Client: My target is a lipocalin-like domain-containing protein from Capnocytophaga canimorsus: MNKLTVFIFVLLLGCQKLPSVQKTDLLGVWQLEAIRVGGKAINLSGKPMDLGNCLSQATLTFKENNVKITAYPTAYDCEDSEVIENELPYEIKKNEIILAGKKVHKIIKGKLVMETQRDGLTYLTIYKKVSS

The starting nanobody, numbered sequentially along its chain, is: EVQLVESGGGLVRAGGSLRLSCAASLRDSFIRVVAMGWFRQDPGKEREFVAAIGMLRGRTSYPDSVKGRFTISKDNARNAVYLQMNNLKPEDTAVYYCAVIVFSFVGQQPEYYWGQGTQVTVSS

Computed backbone of the complex, before any changes:
């Protein structure tokens, strides 16, 4: 059974033997790498307010007590788009990072991963670390 | 999380005017309204884009079918948008839906919400 199969089983079964999150591994900048629905990467194009390439510039910057979230959600053109930012508190509880007491994130094979449910579908939002 | 309240539809004769309104109510301080707009739909057809406005910089977009006749405007204090529809034609008859894009900082993603729709009927 390869590492990919173990990864899928951990996510699908909810059974985790993930190590505790160390703050030093979390601190820094994480960039949106992928959003997956049902195992397929999602493309948000096809709407007049398409967020296409601008989502790839979205970042999470973890600081000591807060995370800064930077995004370009109204991008008609990323160069001419509006940037929005906010800071949220987070907590680390063992293998979980909890944003604003609501959204659980985990570090899985060096990626920051969040699972959400919307309209009966499971979304995976995946970030890669780009600086400490 | 987001509720949309639409108003302003009705019956009007060709050449007339109507003004549609839509306001977004937010229940969460970690949500930002980033764009609002209008779509319209005839029964049995796909929704057609009508107008959009960016809520921060105020950039507008219209298809050729309404350009010069329809004007979208915003009120950031109310999270509201307005569609002024002038020189209405029978082909403008449709259910008009308000749409909003918000960014959820907690969810780290855009979310899309639709109003219930308001009927616009243009008689010849």
């Amino acid at each position: 059974m390869n590492k990919l199969t173990v990864f899928i089983f951990v996510l699908l079964l909810g059974c985790q033997k993930l190590p505790s999150v160390q703050k030093t591994d979390l601190l820094g900048v994480w960039q949106l790498e992928a959003i997956r629905v049902g195992g397929k990467a999602i493309n948000l194009s096809g709407k007049p307010m398409d967020l296409g390439n601008c989502l790839s510039q979205a970042t999470l910057t973890f600081k000591e007590n807060n995370v800064k979230i930077t995004a370009y959600p109204t991008a008609y053109d990323c160069e001419d788009s509006e940037v929005i930012e906010n800071e949220l508190p987070y907590e680390i509880k063992k293998n979980e990072i909890i944003l604003a007491g609501k959204k659980v994130h985990k570090i899985i094979k060096g990626k920051l991963v969040m699972e959400t449910q919307r309209d009966g579908l499971t979304y995976l939002t995946i970030y890669k670390k780009v600086s400490s | 999380e987001v509720q949309l309240v639409e108003s302003g539809g009705g019956l009007v004769r060709a050449g007339g005017s109507l003004r549609l309104s839509c306001a977004a109510s937010l229940r969460d301080s970690f949500i930002r309204v980033v764009a609002m707009g209008w779509f319209r739909q005839d029964p049995g057809k796909e929704r057609e884009f009508v107008a959009a406005i960016g809520m921060l910089r105020g950039r507008t977009s219209y298809p050729d079918s309404v350009k010069g006749r329809f004007t979208i405007s915003k009120d950031n204090a109310r999270n509201a948008v307005y569609l002024q529809m002038n020189n209405l034609k029978p082909e403008d008859t449709a259910v008009y839906y308000c749409a909003v894009i918000v960014f959820s900082f907690v969810g780290q993603q855009p979310e899309y919400y639709w109003g219930q729709g308001t009927q616009v009927t243009v008689s010849s």

How does it sit?

Consultant: Every structure and binding outcome here is a prediction, with no affinity measurement behind it. CDR3 lies across the target's strands: its F103 and F105 rest on a largely nonpolar patch around target I69, A71 and I84, and its Q108 hydrogen-bonds to target H105 and Y127. CDR2 meets the target's acidic D80 and E82, while D28 in CDR1 forms a salt bridge with target K102.

Client: What does V34F+V106Q do?

Consultant: Binder V34 rests against target P73, and binder V106 against target K103. Predicted affinity decreases sharply, and no reliable binding mode emerges. The larger ring may crowd the proline, or glutamine may suit its site poorly; this candidate cannot separate the two.

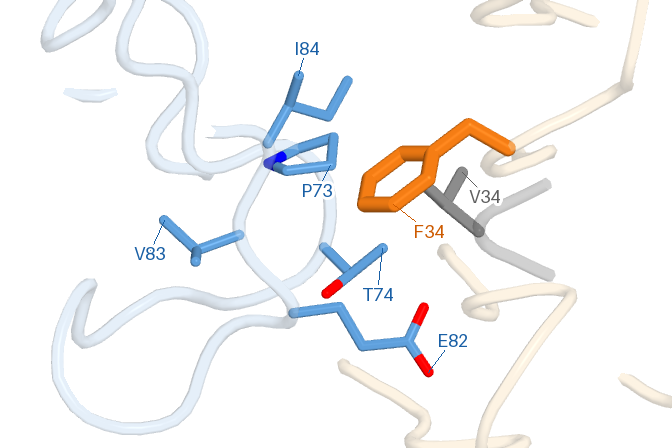
V34F near target P73, T74 and I84, with the old side chain gray, the new one orange and target residues blue. The close-ups each come from a single predicted structure, whose polar contacts are dashed; only those that persist from model to model count as bonds in the text.

Client: And R57T+E111Y?

Consultant: Binder R57 lies against target D80 and E82, and binder E111 against target R118. Predicted affinity is essentially unchanged. Threonine only grazes the acidic pair, tyrosine keeps the R118 contact, and binder R59 gains a salt bridge to target D77. Gains and losses may cancel, and neither edit is kept.

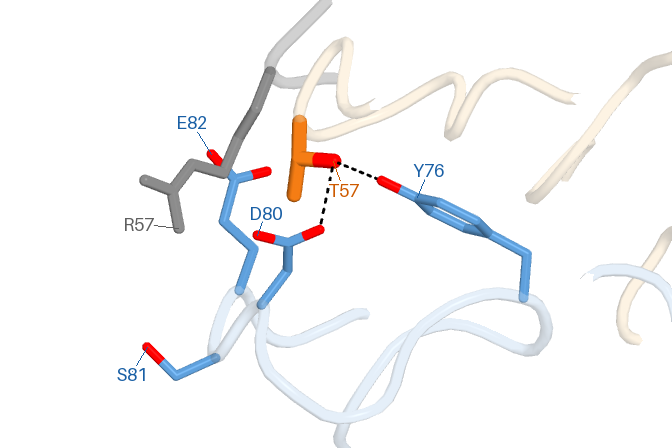
R57T beside target Y76, D80, S81 and E82.

Client: How about G54R+F103Y?

Consultant: Binder G54 hardly reaches target Y76, while binder F103 sits on target A71, P73 and I84. This pair increases predicted affinity and becomes the best design so far. R54 contacts target T74 and E82 and forms a salt bridge with D80, which binder R57 lets go. Y103 retains the old ring's partners. A positive charge reaching an acidic patch is a plausible reason, though the edits share the credit.

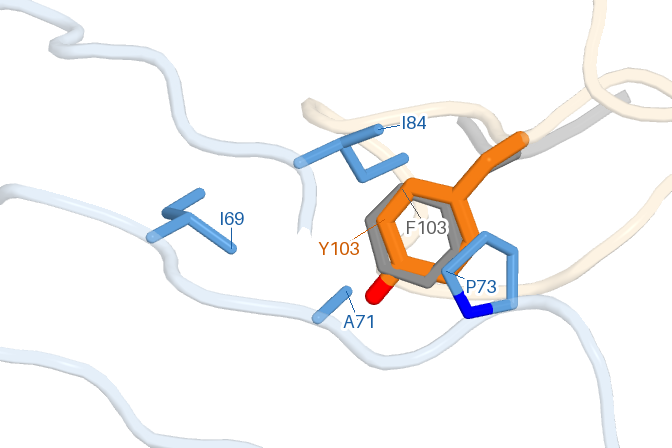
F103Y among target I69, A71, P73 and I84.

Client: On that design, what about F30N+F105A?

Consultant: Binder F30 covers target L88 and A100, and binder F105 spans target I69, I84, E85, N86 and L88. There is a large decrease in predicted affinity, with no dependable placement of the nanobody. Removing both rings probably strips away too much nonpolar contact.

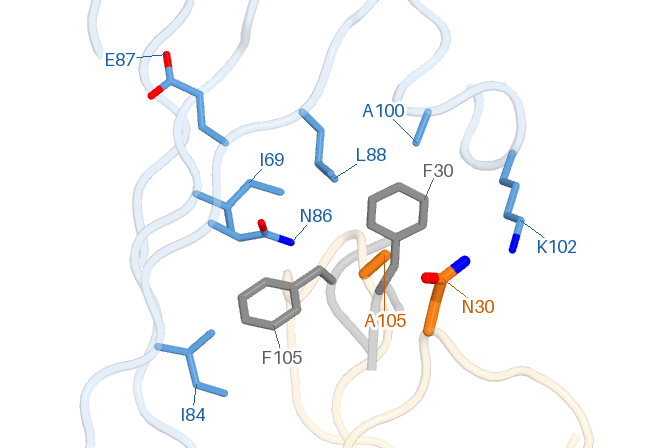
F105A and F30N near target I69, I84, L88 and A100.

Client: What happens with F105I+P110Q?

Consultant: Binder F105 covers that same broad patch, and binder P110 touches target L51. Predicted affinity decreases. I105 reaches only target I84 and N86, while Q110 meets target P73 and hydrogen-bonds to the T74 backbone. Binder R32 also loses its bond to the target E85 backbone. Isoleucine seems to cover less than the ring does, and losing proline may loosen the loop.

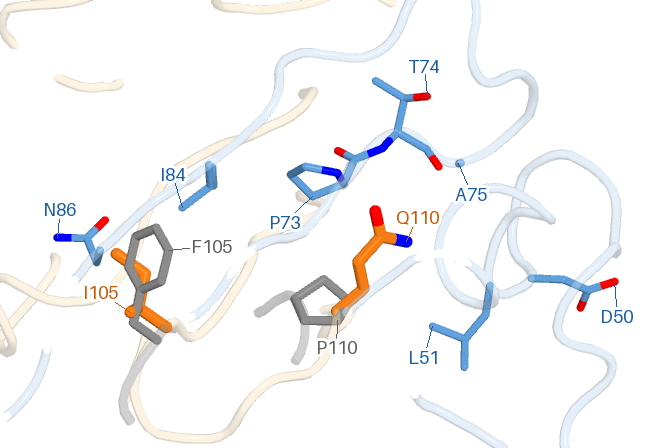
F105I and P110Q with target L51, P73, T74, I84 and N86.

Client: And R32H+F105S?

Consultant: Besides that E85 backbone bond, binder R32 touches target I84, which is also under binder F105. The candidate shows a steep decrease in predicted affinity, and its position on the target is uncertain. A small polar serine likely leaves the nonpolar patch uncovered, though histidine may contribute.

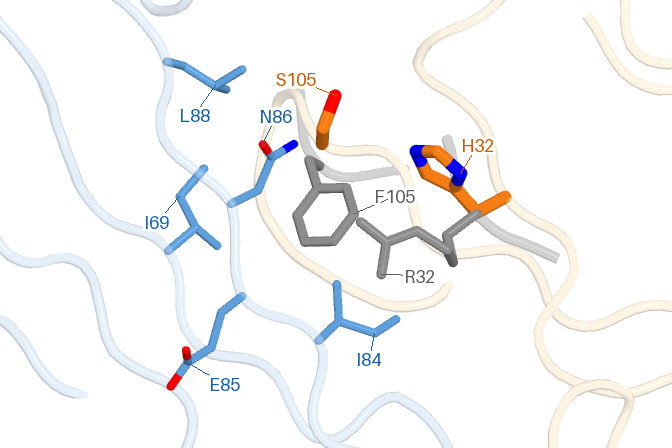
F105S and R32H near target I69, I84, E85 and L88.

Client: What do you expect from F30Y+I101K?

Consultant: Binder F30 lies on target L88 and A100, and binder I101 on target M49. Predicted affinity increases, making this the best design so far. Y30 preserves the aromatic contacts, K101 hydrogen-bonds to the target P73 backbone, and binder P110 gains a backbone bond to target R118. Lysine's long, flexible donor may suit this loop, but its effect is not isolated.

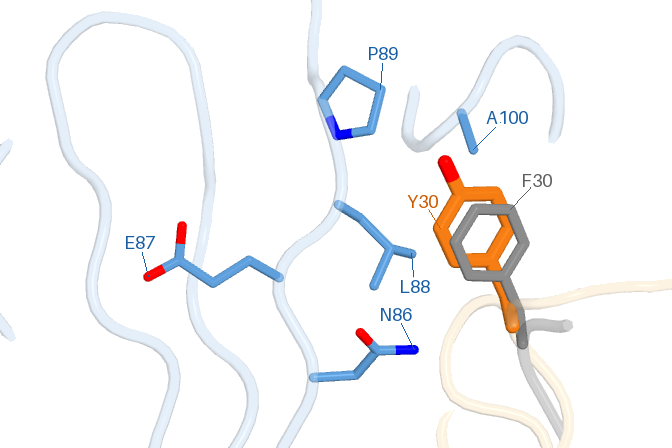
F30Y beside target N86, L88, P89 and A100.

Client: Building on that, R54H+G58N+Q108M?

Consultant: Binder R54 now touches target T74 and bonds to the D80 backbone; binder G58 has no lasting partner. Binder Q108 nestles among target L60, I69 and M114 and hydrogen-bonds to Y127. Together the edits greatly decrease predicted affinity. H54 touches target L51 and T74 without the D80 bond, and N58 finds no steady partner. M108 stays in the pocket but loses the Y127 bond. Those missing polar links are a likely cost, suggesting the pocket wants more than a greasy filling.

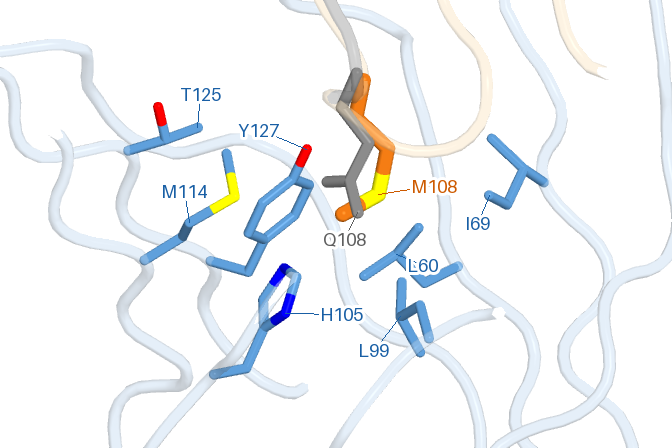
Q108M among target L60, I69, L99, H105 and Y127.

Client: How does Y103V+P110W fare?

Consultant: Binder Y103 rests on target A71, P73 and I84, and the backbone of binder P110 bonds to target R118. Predicted affinity decreases heavily, and no trustworthy arrangement of the complex appears. Valine may be too short for the patch, or tryptophan may disrupt the CDR3 loop.

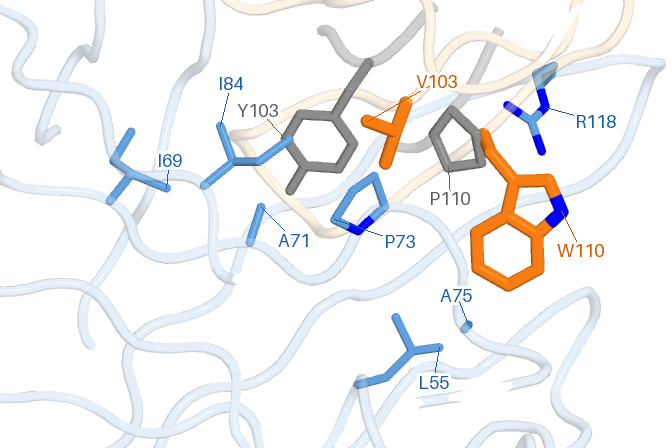
P110W and Y103V near target A71, P73, I84 and R118.

Client: And Q108W+Y112V?

Consultant: Binder Q108 occupies the pocket by target Y127, while binder Y112 just brushes target R118. The result is a decrease in predicted affinity. W108 leaves the pocket to lie against target Y123, and V112 touches target M49. Binder R32 and K101 lose their bonds to the target backbone. Tryptophan is probably too bulky for the pocket and shifts the loop.

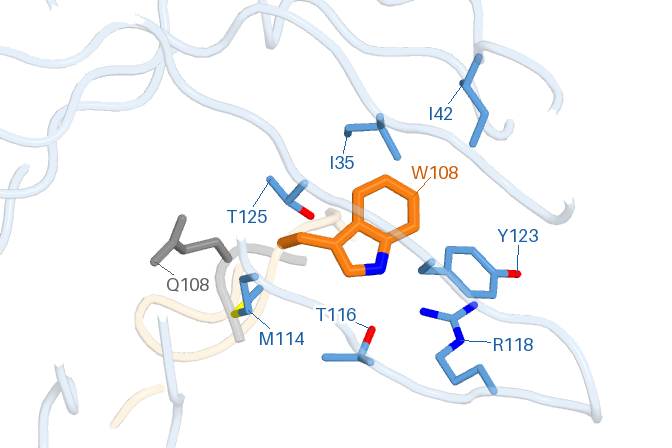
Q108W near target M114, T116, R118 and Y123.

Client: What about R32Q+R57S+G107D?

Consultant: Binder R32 bonds to the target E85 backbone, binder R57 bonds to target S81 and E82 through backbone atoms, and binder G107 scarcely meets target T116. An increase in predicted affinity makes this the best design so far. D107 forms salt bridges with target K103 and R118, S57 adds a hydrogen bond to target E82, and Q32 rests on target I84. Binder K101 gains a bond to the target G52 backbone, although binder R59 loses its bridge to target D80. An acid between basic residues is an attractive explanation, but any of these edits could contribute.

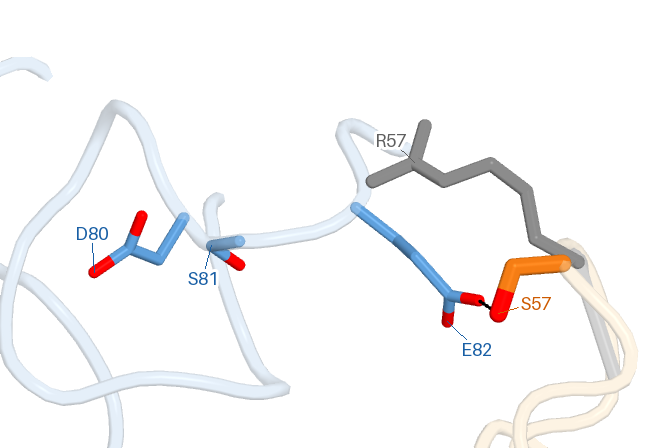
R57S next to target D80, S81 and E82.

Client: From there, S57Y+Q109D?

Consultant: Binder S57 hydrogen-bonds to target E82, and binder Q109 bonds to target R118 while touching Y123. Predicted affinity holds about level, so the edits are set aside. Y57 keeps the backbone bond to E82 but loses the additional one. D109 forms a salt bridge with R118 and gives up Y123. Since binder D107 already pairs with that arginine, another acid may add little.

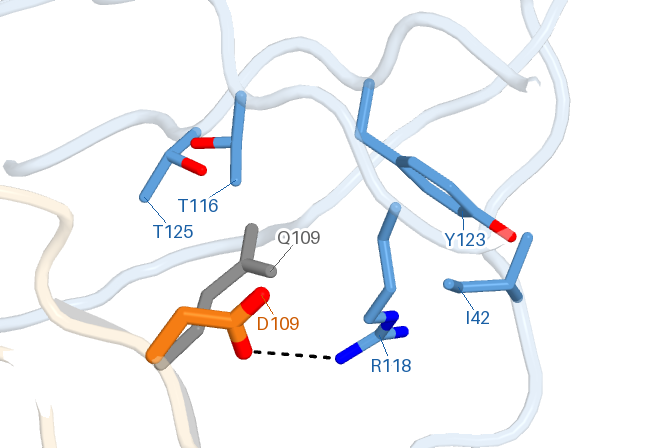
Q109D beside target T116, R118 and Y123.

Client: What does A35V+F105V give?

Consultant: Binder A35 skims target M49 and L51, and binder F105 lies across target I69, I84, E85 and N86. A large decrease in predicted affinity follows. V35 meets target T74, while V105 touches target I69, N86 and L88 but leaves I84 and E85. A short branched side chain may be a poor substitute for the flat ring, though the contacts alone do not explain so big a drop.

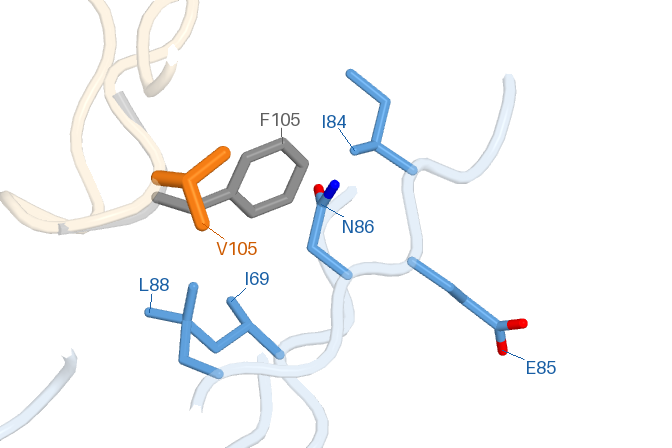
F105V among target I69, I84, N86 and L88.

Client: And F105Y+D107I+Y113I?

Consultant: Binder F105 has those same partners, binder D107 bridges target K103 and R118, and binder Y113 has no persistent target contact. Here predicted affinity decreases. Y105 keeps the ring's contacts and adds target L88 and a bond to the E85 backbone, but neither isoleucine engages the target steadily. The lost salt bridges are the likeliest cause, so tyrosine at 105 remains an open question.

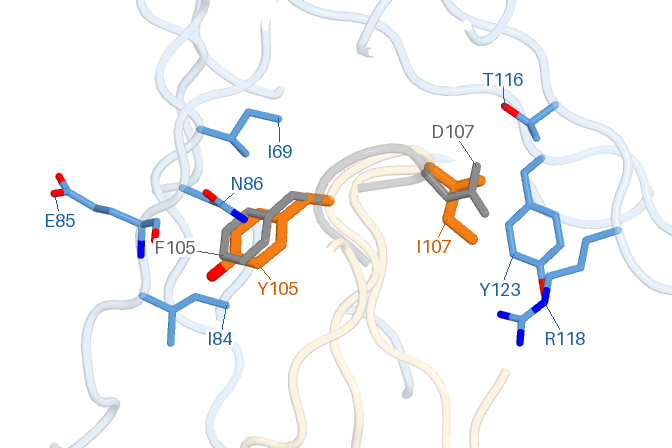
F105Y and D107I with target I69, I84, E85, T116 and R118.

Client: How about G37P+Y103L?

Consultant: Binder G37 makes only glancing contact with target M49, and binder Y103 sits on target A71 and I84. Predicted affinity decreases drastically, and the binding geometry is left unresolved. Proline could distort the nanobody's own strand, and leucine may not replace the ring.

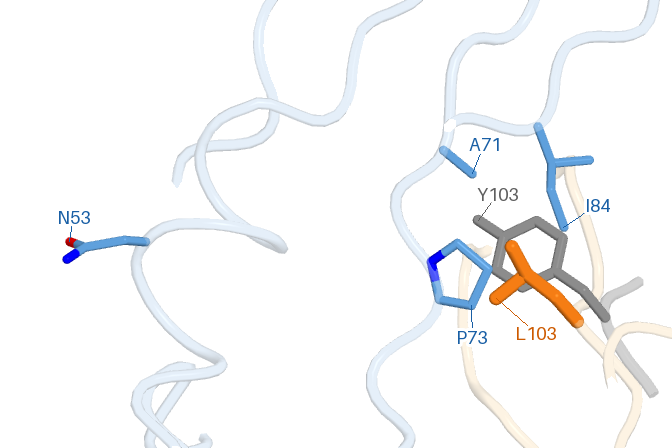
Y103L near target N53, A71, P73 and I84.

Client: What about S57R+Y112L?

Consultant: Binder S57 bonds to target E82, and binder Y112 lightly touches target L44, M49 and D50. This pairing decreases predicted affinity. R57 keeps the backbone bond to E82 but loses serine's additional one, and L112 settles on target M49. Tyrosine at 57 loses that bond too with little net effect, so suspicion falls partly on position 112, although the contacts offer no clear reason.

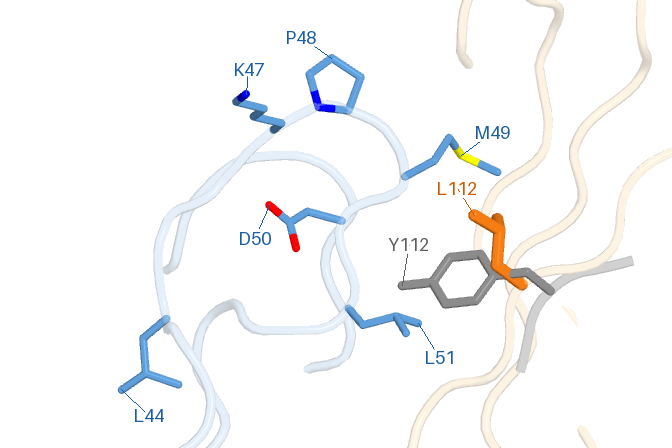
Y112L beside target L44, M49, D50 and L51.

Client: Which design comes out best overall?

Consultant: The one carrying F30Y+R32Q+G54R+R57S+I101K+F103Y+G107D. Its predicted affinity is far higher than that of the start, and its interface is modelled with confidence.

Its sequence is: EVQLVESGGGLVRAGGSLRLSCAASLRDSYIQVVAMGWFRQDPGKEREFVAAIRMLSGRTSYPDSVKGRFTISKDNARNAVYLQMNNLKPEDTAVYYCAVKVYSFVDQQPEYYWGQGTQVTVSS

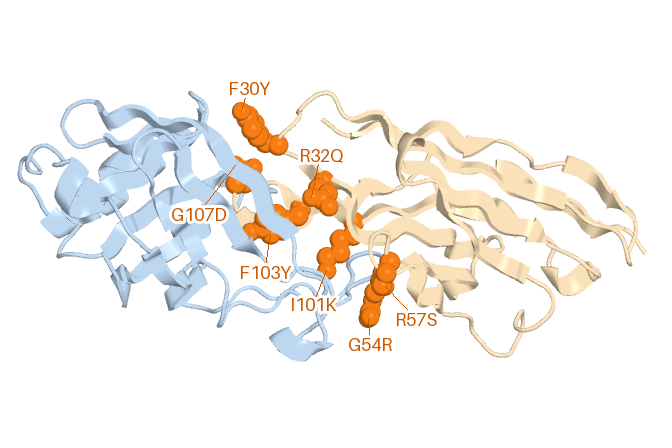
The whole final complex, with the target pale blue, the binder pale orange and side chains that differ from the start as orange spheres.

Client: So what does this target want from a binder?

Consultant: The edits come in groups, so each preference is an inference. The predictions favor aromatic rings at binder 103 and 105, over target I69, A71 and I84, and another at binder 30, over target L88 and A100. They favor glutamine at binder 108, which fits the pocket while bonding to target H105 and Y127.

Around that core, they favor matching charges and hydrogen bonds: an acid at binder 107 between target K103 and R118, binder D28 against target K102, arginine at binder 54 and serine at 57 by target E82, and lysine at binder 101 reaching the target G52 and P73 backbone.

They disfavor small or aliphatic replacements for the rings, nonpolar or bulky residues at binder 108, and removing the acid at 107. Replacing binder P110 or Y112, or putting proline at 37, also deserves caution, since every candidate doing so has lower predicted affinity.